Designing a nanobody against Aot

The target is the arginine/ornithine transport operon protein Aot from Pseudomonas amygdali.

Target sequence, possibly a single domain: MAAVEPVTTPVGGLLVFCAMPGEHVEAGQLIAEVIDPISDTVACIHALNAGLLYARSLRRMATAGMVIAHIAGTQAYRSGYLLSP

Starting nanobody, numbered sequentially along its chain: QVQLAETGGGLVQPGGARTLSCAASESINYFYSLGWYRQAPGKPRELVAEIRANGKIKYGDSLKGRFTISRDNAANTVNLQMNNLAPEDTALYYCNALLMYYYNRDDYWGQGTQVTVSS

Predicted structure:
Amino acid sequence: MAAVEPVTTPVGGLLVFCAMPGEHVEAGQLIAEVIDPISDTVACIHALNAGLLYARSLRRMATAGMVIAHIAGTQAYRSGYLLSP
Amino acid sequence: QVQLAETGGGLVQPGGARTLSCAASESINYFYSLGWYRQAPGKPRELVAEIRANGKIKYGDSLKGRFTISRDNAANTVNLQMNNLAPEDTALYYCNALLMYYYNRDDYWGQGTQVTVSS
């Protein structure tokens, strides 16, 4: 059974994604930048777990604590038969 | 502690081509940016190419479109293809990786690989 990781940001700001829906990501992979529009300070948000990034926020801005993406874990035989080889 | 190892340097004739590779001890997908810098004797270190995790690529002004940076996820390397090399390209080439986790930033540098262009 696949686990779902909610990728969250602890800070608000402009969202710039580094990974696309449909992409298989690895544990620790950089998923997004959250940019403070006043200071231009960048916070980088990484995946905790490997899996399929199947959803990400369509908003241009995040707020603190917001879920910005979802990653579905993979099973040994097949999970998410929409994955690219 | 990220380690970076450059390969591919050496002697090349003018007009020649060469590919530099930088192997990282961590997945190259962890980094905010990966890049190549170079330093010729008596000159300051200068940007050659940078590839950002968000897909943006930046090249140094002096390269005249001759260089291409790319990632190779299968080999876990960041590569620099150099074409039409000239004596002014002679330098020590360094791999750089910038890891940003949250607001924390750590720069990592390789030891460098020498490229020498001479007839």
């Amino acid at each position: 059974m696949a686990a779902v990781e909610p990728v969250t940001t602890p800070v608000g700001g402009l969202l710039v994604f580094c990974a696309m829906p449909g992409e298989h990501v690895e544990a620790g992979q950089l998923i997004a930048e959250v940019i403070d529009p006043i200071s231009d300070t960048v916070a980088c948000i990484h995946a905790l777990n490997a899996g399929l990034l199947y959803a990400r926020s369509l908003r241009r801005m995040a707020t603190a604590g917001m879920v910005i993406a979802h990653i579905a874990g993979t099973q040994a035989y097949r999970s998410g038969y929409l994955l690219s080889p | 502690q990220v380690q970076l190892a450059e390969t591919g340097g050496g002697l090349v004739q003018p007009g020649g081509a060469r590919t530099l590779s930088c192997a990282a001890s961590e997945s190259i997908n962890y980094f905010y940016s990966l890049g190549w810098y170079r330093q010729a004797p008596g000159k300051p270190r200068e940007l050659v190419a940078e590839i950002r995790a968000n897909g943006k690529i930046k090249y140094g002004d002096s390269l005249k479109g001759r260089f291409t940076i790319s990632r190779d996820n299968a080999a876990n390397t960041v590569n620099l293809q150099m074409n039409n090399l000239a004596p002014e390209d002679t330098a020590l080439y360094y791999c750089n990786a910038l890891l940003m986790y949250y607001y924390n930033r750590d720069d990592y540098w390789g030891q460098g690989t020498q490229v020498t262009v001479s007839s």

All structures and binding effects described here are computed, and none has been measured.

Trial 1. Y102H, in CDR3, brings a large predicted loss against the starting design, which serves as the reference. The original tyrosine rests against the target's P10 and I45, while its backbone hydrogen-bonds to the backbone of target C44. Histidine is smaller and more polar, so it may cover that nonpolar patch less well in this design. The variant has no reliable modelled pose, which leaves the explanation tentative.

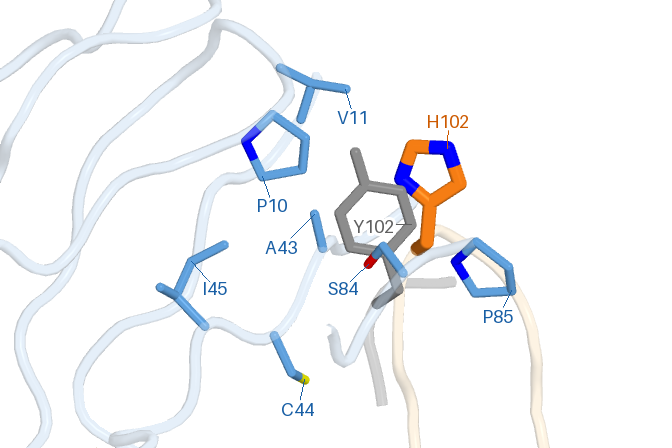
Y102H near target P10, C44 and I45, with the old side chain in gray, the new one in orange and the target's residues in blue. Each close-up shows one of several predicted models, with close polar atoms joined by dashes; a bond that most other predictions lack is treated as absent in the text.

Trial 2. With M100V, also in CDR3, computed binding goes down. The methionine lies against target V42 and C44, and its backbone makes a hydrogen bond to target H46. Valine keeps the hydrophobic character but is shorter and branches close to the backbone, so it may not reach as far. Its placement is too uncertain to confirm this, and the reference stays as it is.

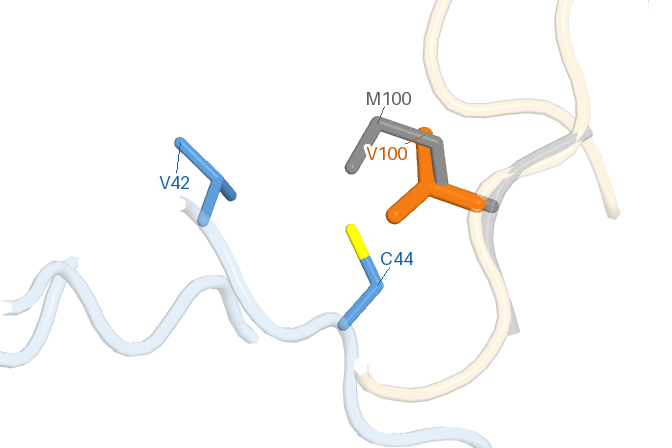
M100V beside target V42 and C44.

Trial 3. The combination M100K/Y102W/Y103L is expected to hurt a great deal. In the reference, these CDR3 residues cover a largely nonpolar surface, with Y103 lying across target V11, T41, V42 and A43. The variant puts a charge at 100, a bulkier ring at 102 and a smaller, nonaromatic side chain at 103. It cannot be placed on the target with confidence, and no single change can be blamed.

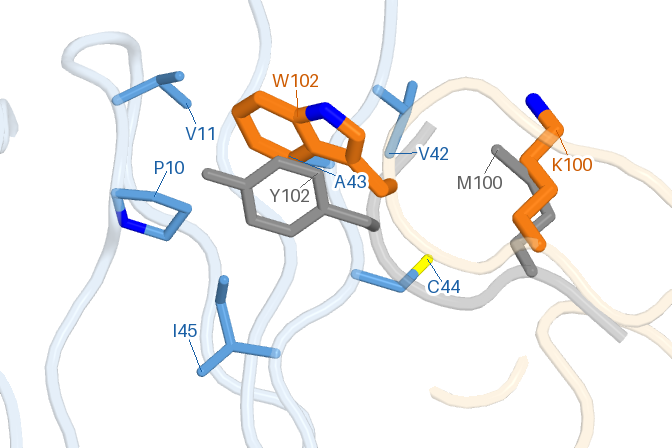
The Y102W and M100K changes, with target P10, V42, C44 and I45 among the residues drawn.

Trial 4. F31I/Y102R/Y103E sends computed binding sharply down. F31, in CDR1, only grazes target L30, whereas the CDR3 tyrosines sit against the target's P10, V11 and the stretch from T41 to I45. Charged side chains are costly to pull out of water and press onto such a surface, which could account for the loss. There is no dependable pose to check, however, and F31I may contribute too.

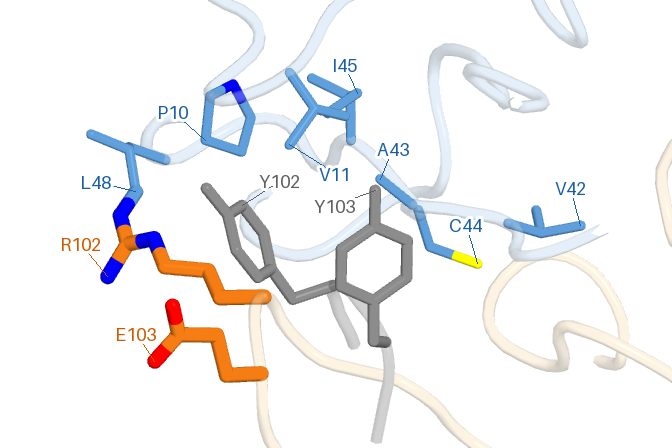
The Y102R and Y103E changes near target P10, V11, V42, A43 and I45.

Trial 5. A large predicted loss follows Y30P in CDR1. The tyrosine hydrogen-bonds to the backbone of target A27 and leans on G28. Proline restricts the backbone and has no amide hydrogen to donate, so it may distort the loop. That could also disturb the neighboring binder residue N29, whose backbone pairs with that of target L30. The model finds no convincing pose for the variant.

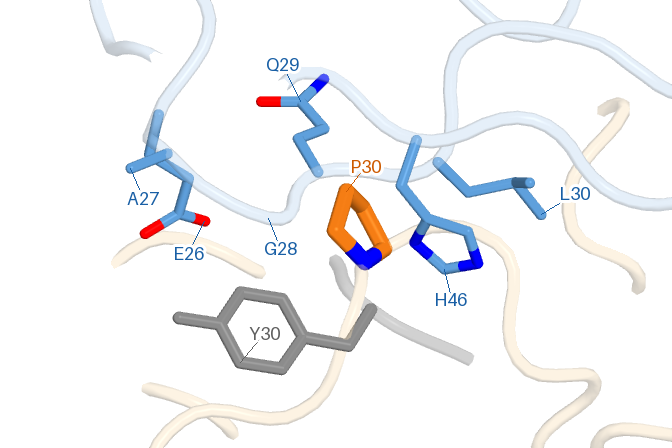
Y30P laid onto the earlier design's pose, near target A27, G28, Q29 and H46.

Trial 6. F31W is expected to hurt badly. The phenylalanine hardly meets the target, only brushing L30, so its contacts do not explain the result, and the tryptophan variant has no trustworthy pose. One possibility is that F31 supports the shape of CDR1 from within the nanobody, where a larger ring would not fit.

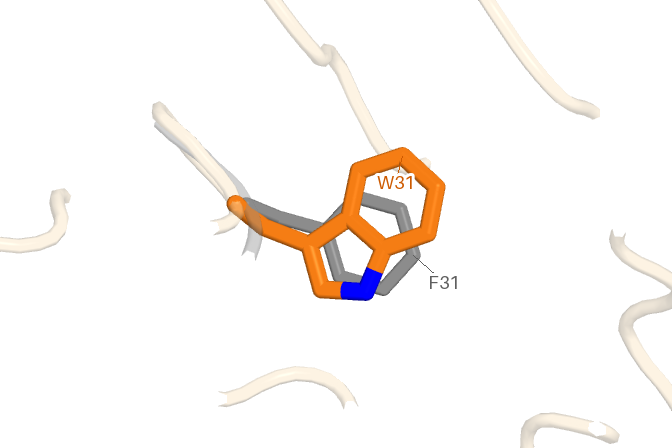
F31W laid onto the earlier design's pose, with no target residue close enough to be drawn.

Trial 7. Computed binding falls steeply with S27W. This CDR1 serine makes a hydrogen bond to the target's E26, a natural job for a small hydroxyl beside a carboxylate. Tryptophan removes the hydroxyl and puts a large, mostly nonpolar ring at a polar spot. No reliable pose emerges, but the added bulk is a plausible cause.

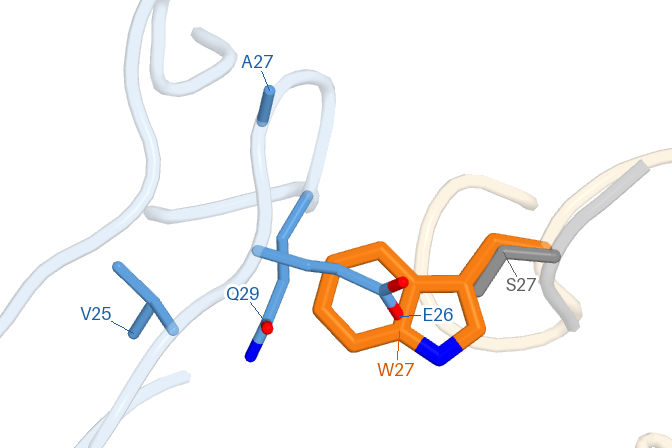
S27W laid onto the earlier design's pose, near target V25, E26, A27 and Q29.

Trial 8. Y32P, again in CDR1, produces a large predicted loss. The tyrosine sits against target E33 and C44, next to the surface that CDR3 covers. Proline takes away that broad side chain and also constrains the backbone. With the variant's position on the target unresolved, either effect could be responsible.

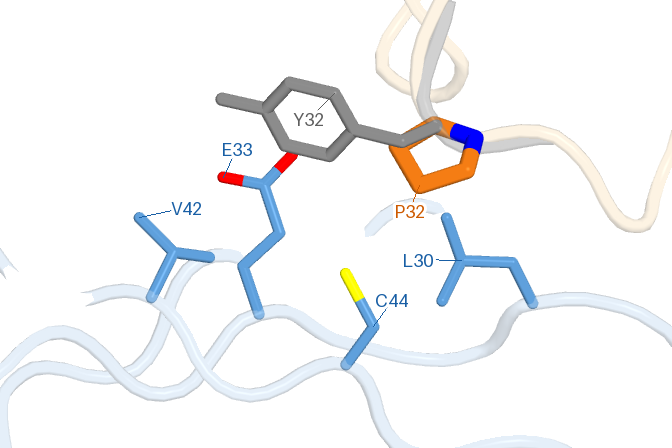
Y32P laid onto the earlier design's pose, near target L30, E33, V42 and C44.

Trial 9. Y32K is also expected to hurt greatly. A lysine might seem a good partner for target E33, but that glutamate already forms a salt bridge with the binder's R52, and the variant yields no credible pose. Lysine does not constrain the backbone as proline does, so the two results together suggest that the tyrosine's flat ring against E33 and C44 matters in itself.

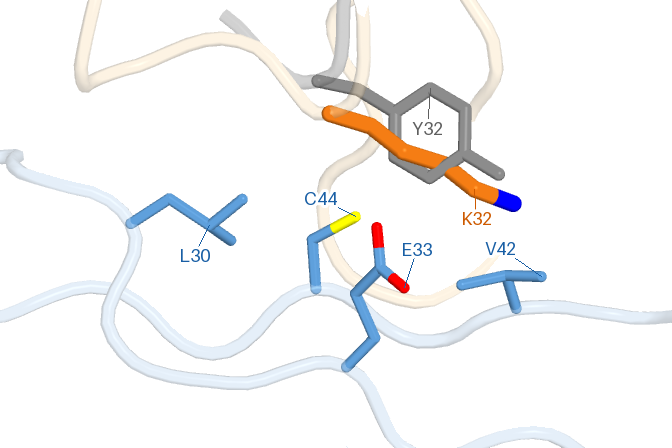
Y32K beside target L30, E33, V42 and C44.

Trial 10. With M100R, computed binding drops a long way, and the model cannot settle on a pose. Arginine has the length to span the methionine's site on target V42 and C44, but it ends in a charge that neither residue can balance. The loss is larger than with valine, which suggests that this position tolerates a positive charge less well than a shorter hydrophobic side chain.

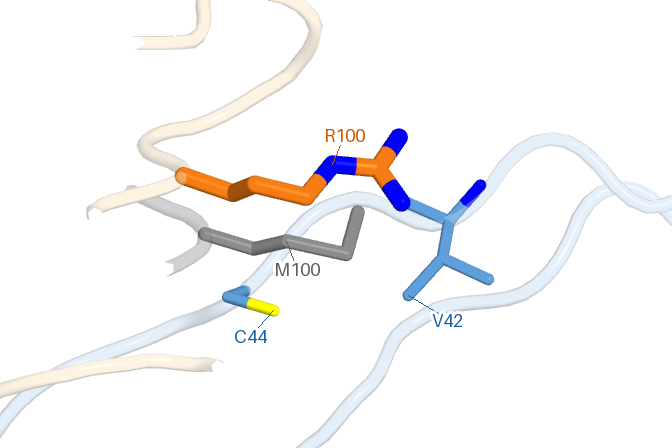
M100R beside target V42 and C44.

Trial 11. N54I, in CDR2, gives a predicted gain. The asparagine lies against target V16, and the isoleucine keeps that contact while also reaching E33. A hydrophobic side chain probably suits the valine, and the carbon portion of the glutamate, better than a polar amide does. Elsewhere, the binder's Y30 picks up a contact with target Q29, and its A53 eases away from target L30. This design becomes the reference.

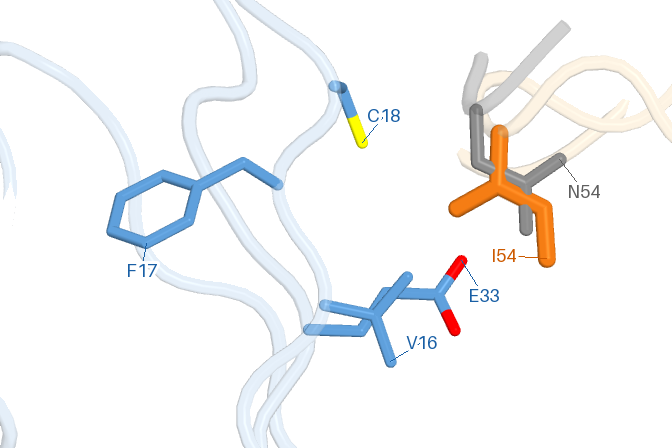
N54I near target V16, F17, C18 and E33.

Trial 12. Computed binding goes up with Y30R. Like the tyrosine, the arginine hydrogen-bonds to the backbone of target A27 and rests on G28. It gives up the contact with Q29, and the binder's N29 loses its hydrogen bond to target E26, so the contacts alone do not explain the gain. A positive charge near the acidic E26 may be favorable, although no salt bridge is modelled. Y30R joins N54I in the reference.

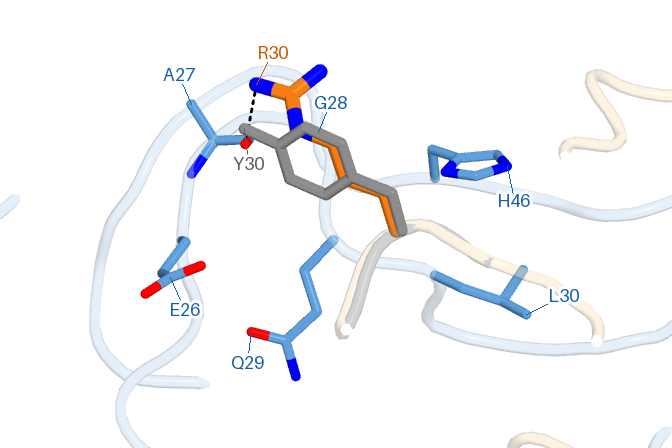
Y30R near target E26, A27, G28, Q29 and H46.

Trial 13. The CDR3 combination M100V/Y102H/D106T is expected to help. V100 stays against target C44 but loses the methionine's contact with V42 and the backbone hydrogen bond to H46. The binder's Y32 now touches V42, perhaps making up for the shorter side chain. H102 lets go of target I45 while keeping both P10 and the backbone bond to C44. Position 106 has no lasting contact with the target as either aspartate or threonine. M100V and Y102H were each predicted losses on the starting design, so their effect appears to depend on context. The difference could come from their pairing, from D106T or from the N54I/Y30R background, and this trial cannot separate those. All three changes are carried forward.

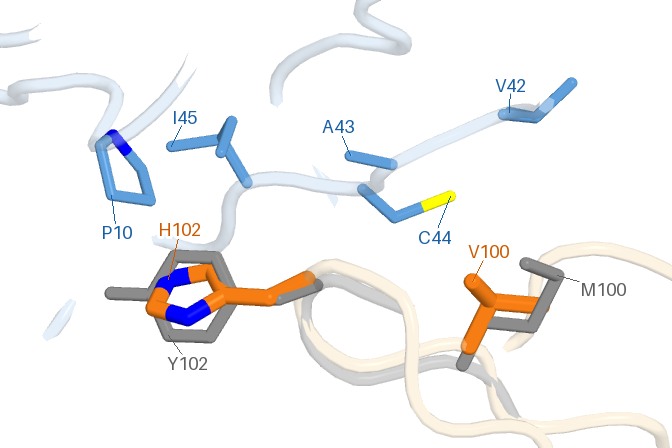
The Y102H and M100V changes near target P10, V42, A43, C44 and I45.

Trial 14. A53L, in CDR2, leaves computed binding about where it was. In the reference, the alanine only skims target C18 and L30, and the leucine settles against both. The chemistry is well matched, yet the fuller contact brings no clear predicted benefit, for reasons the contacts do not reveal. The reference keeps its alanine.

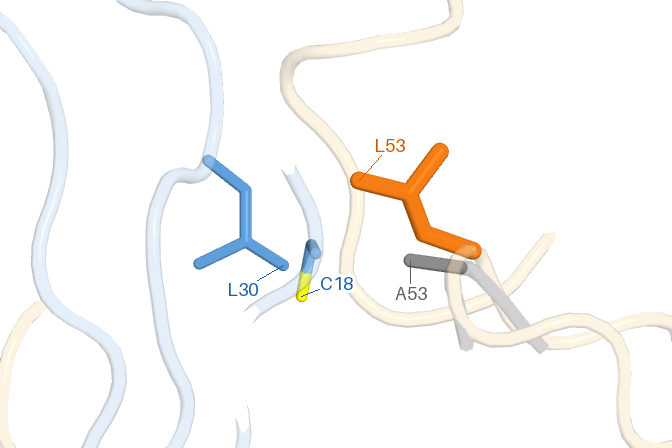
A53L beside target C18 and L30.

Trial 15. S27N makes no real difference to predicted binding. The serine's hydrogen bond to target E26 gives way to a faint touch from the asparagine. That bond therefore seems dispensable here, and the earlier loss with tryptophan more likely reflects its size or nonpolar character. S27 is retained.

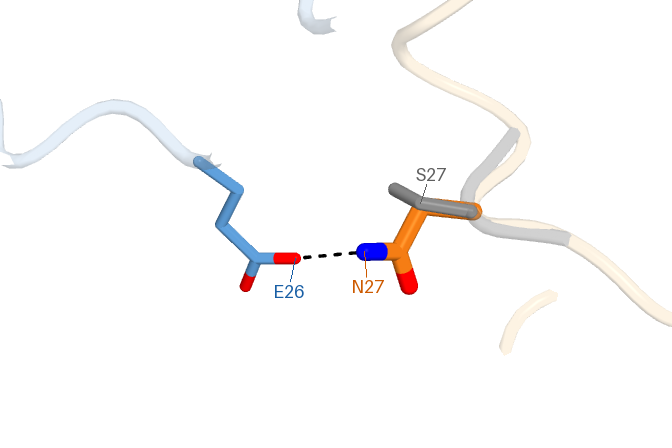
S27N beside target E26.

Trial 16. Computed binding holds roughly steady with R30S. In the current reference, R30 is modelled as bonding through its backbone to target H46, rather than to A27 as before. Serine preserves that bond and adds one to the backbone of target G28. The positive charge thus appears unnecessary in this design. Tyrosine, arginine and serine all work here while proline does not, which points to the backbone as the sensitive feature. The reference keeps R30.

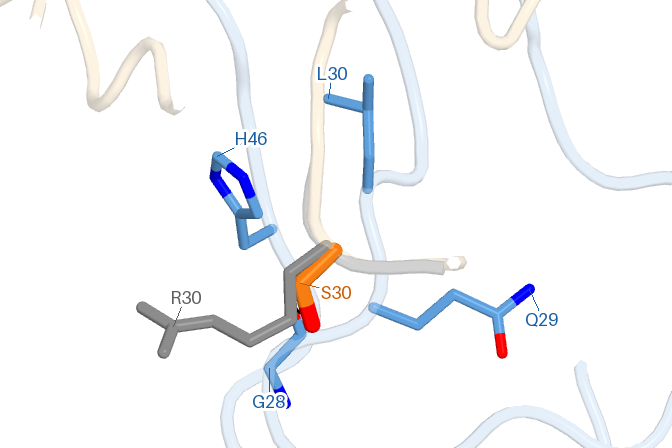
R30S near target G28, Q29, L30 and H46.

The best design overall comes from trial 13 and carries Y30R/N54I/M100V/Y102H/D106T. It shows a large predicted gain over the start, and its interface is modelled with confidence.

Final sequence: QVQLAETGGGLVQPGGARTLSCAASESINRFYSLGWYRQAPGKPRELVAEIRAIGKIKYGDSLKGRFTISRDNAANTVNLQMNNLAPEDTALYYCNALLVYHYNRTDYWGQGTQVTVSS

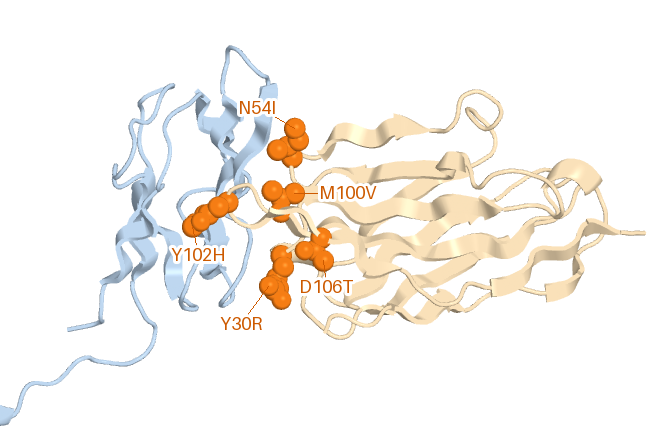
The whole final complex, with the target in pale blue, the binder in pale orange and the side chains that differ from the start as orange spheres.

Against this target, the predictions favor a CDR3 that lies along the strand from T41 to H46 and reaches the loop at P10 and V11. The binder's Y103 covers target V11 and T41 through A43, Y101 rests on H46, and residue 102 touches P10 while bonding backbone to backbone with C44. Uncharged side chains look best here: hydrophobic at 100 and aromatic from 101 to 103. Valine at 100 and histidine at 102 are favored only in the final combination, which also includes T106.

Around target E33, the predictions favor the binder's Y32, which also spans V42 and C44, and a hydrophobic isoleucine at 54. R52 supplies a salt bridge to E33, though it was never varied. In CDR1, the modelled interface rests on backbone hydrogen bonds from N29 to target L30 and from residue 30 to target H46. A small polar residue suits 27, arginine or serine suits 30, and phenylalanine is best kept at 31.

The changes expected to hurt most, and so the ones to avoid, are proline at 30 or 32, tryptophan at 27 or 31, lysine at 32 and arginine at 100. Charges at 102 and 103 are also suspect, although they were tried only in combination.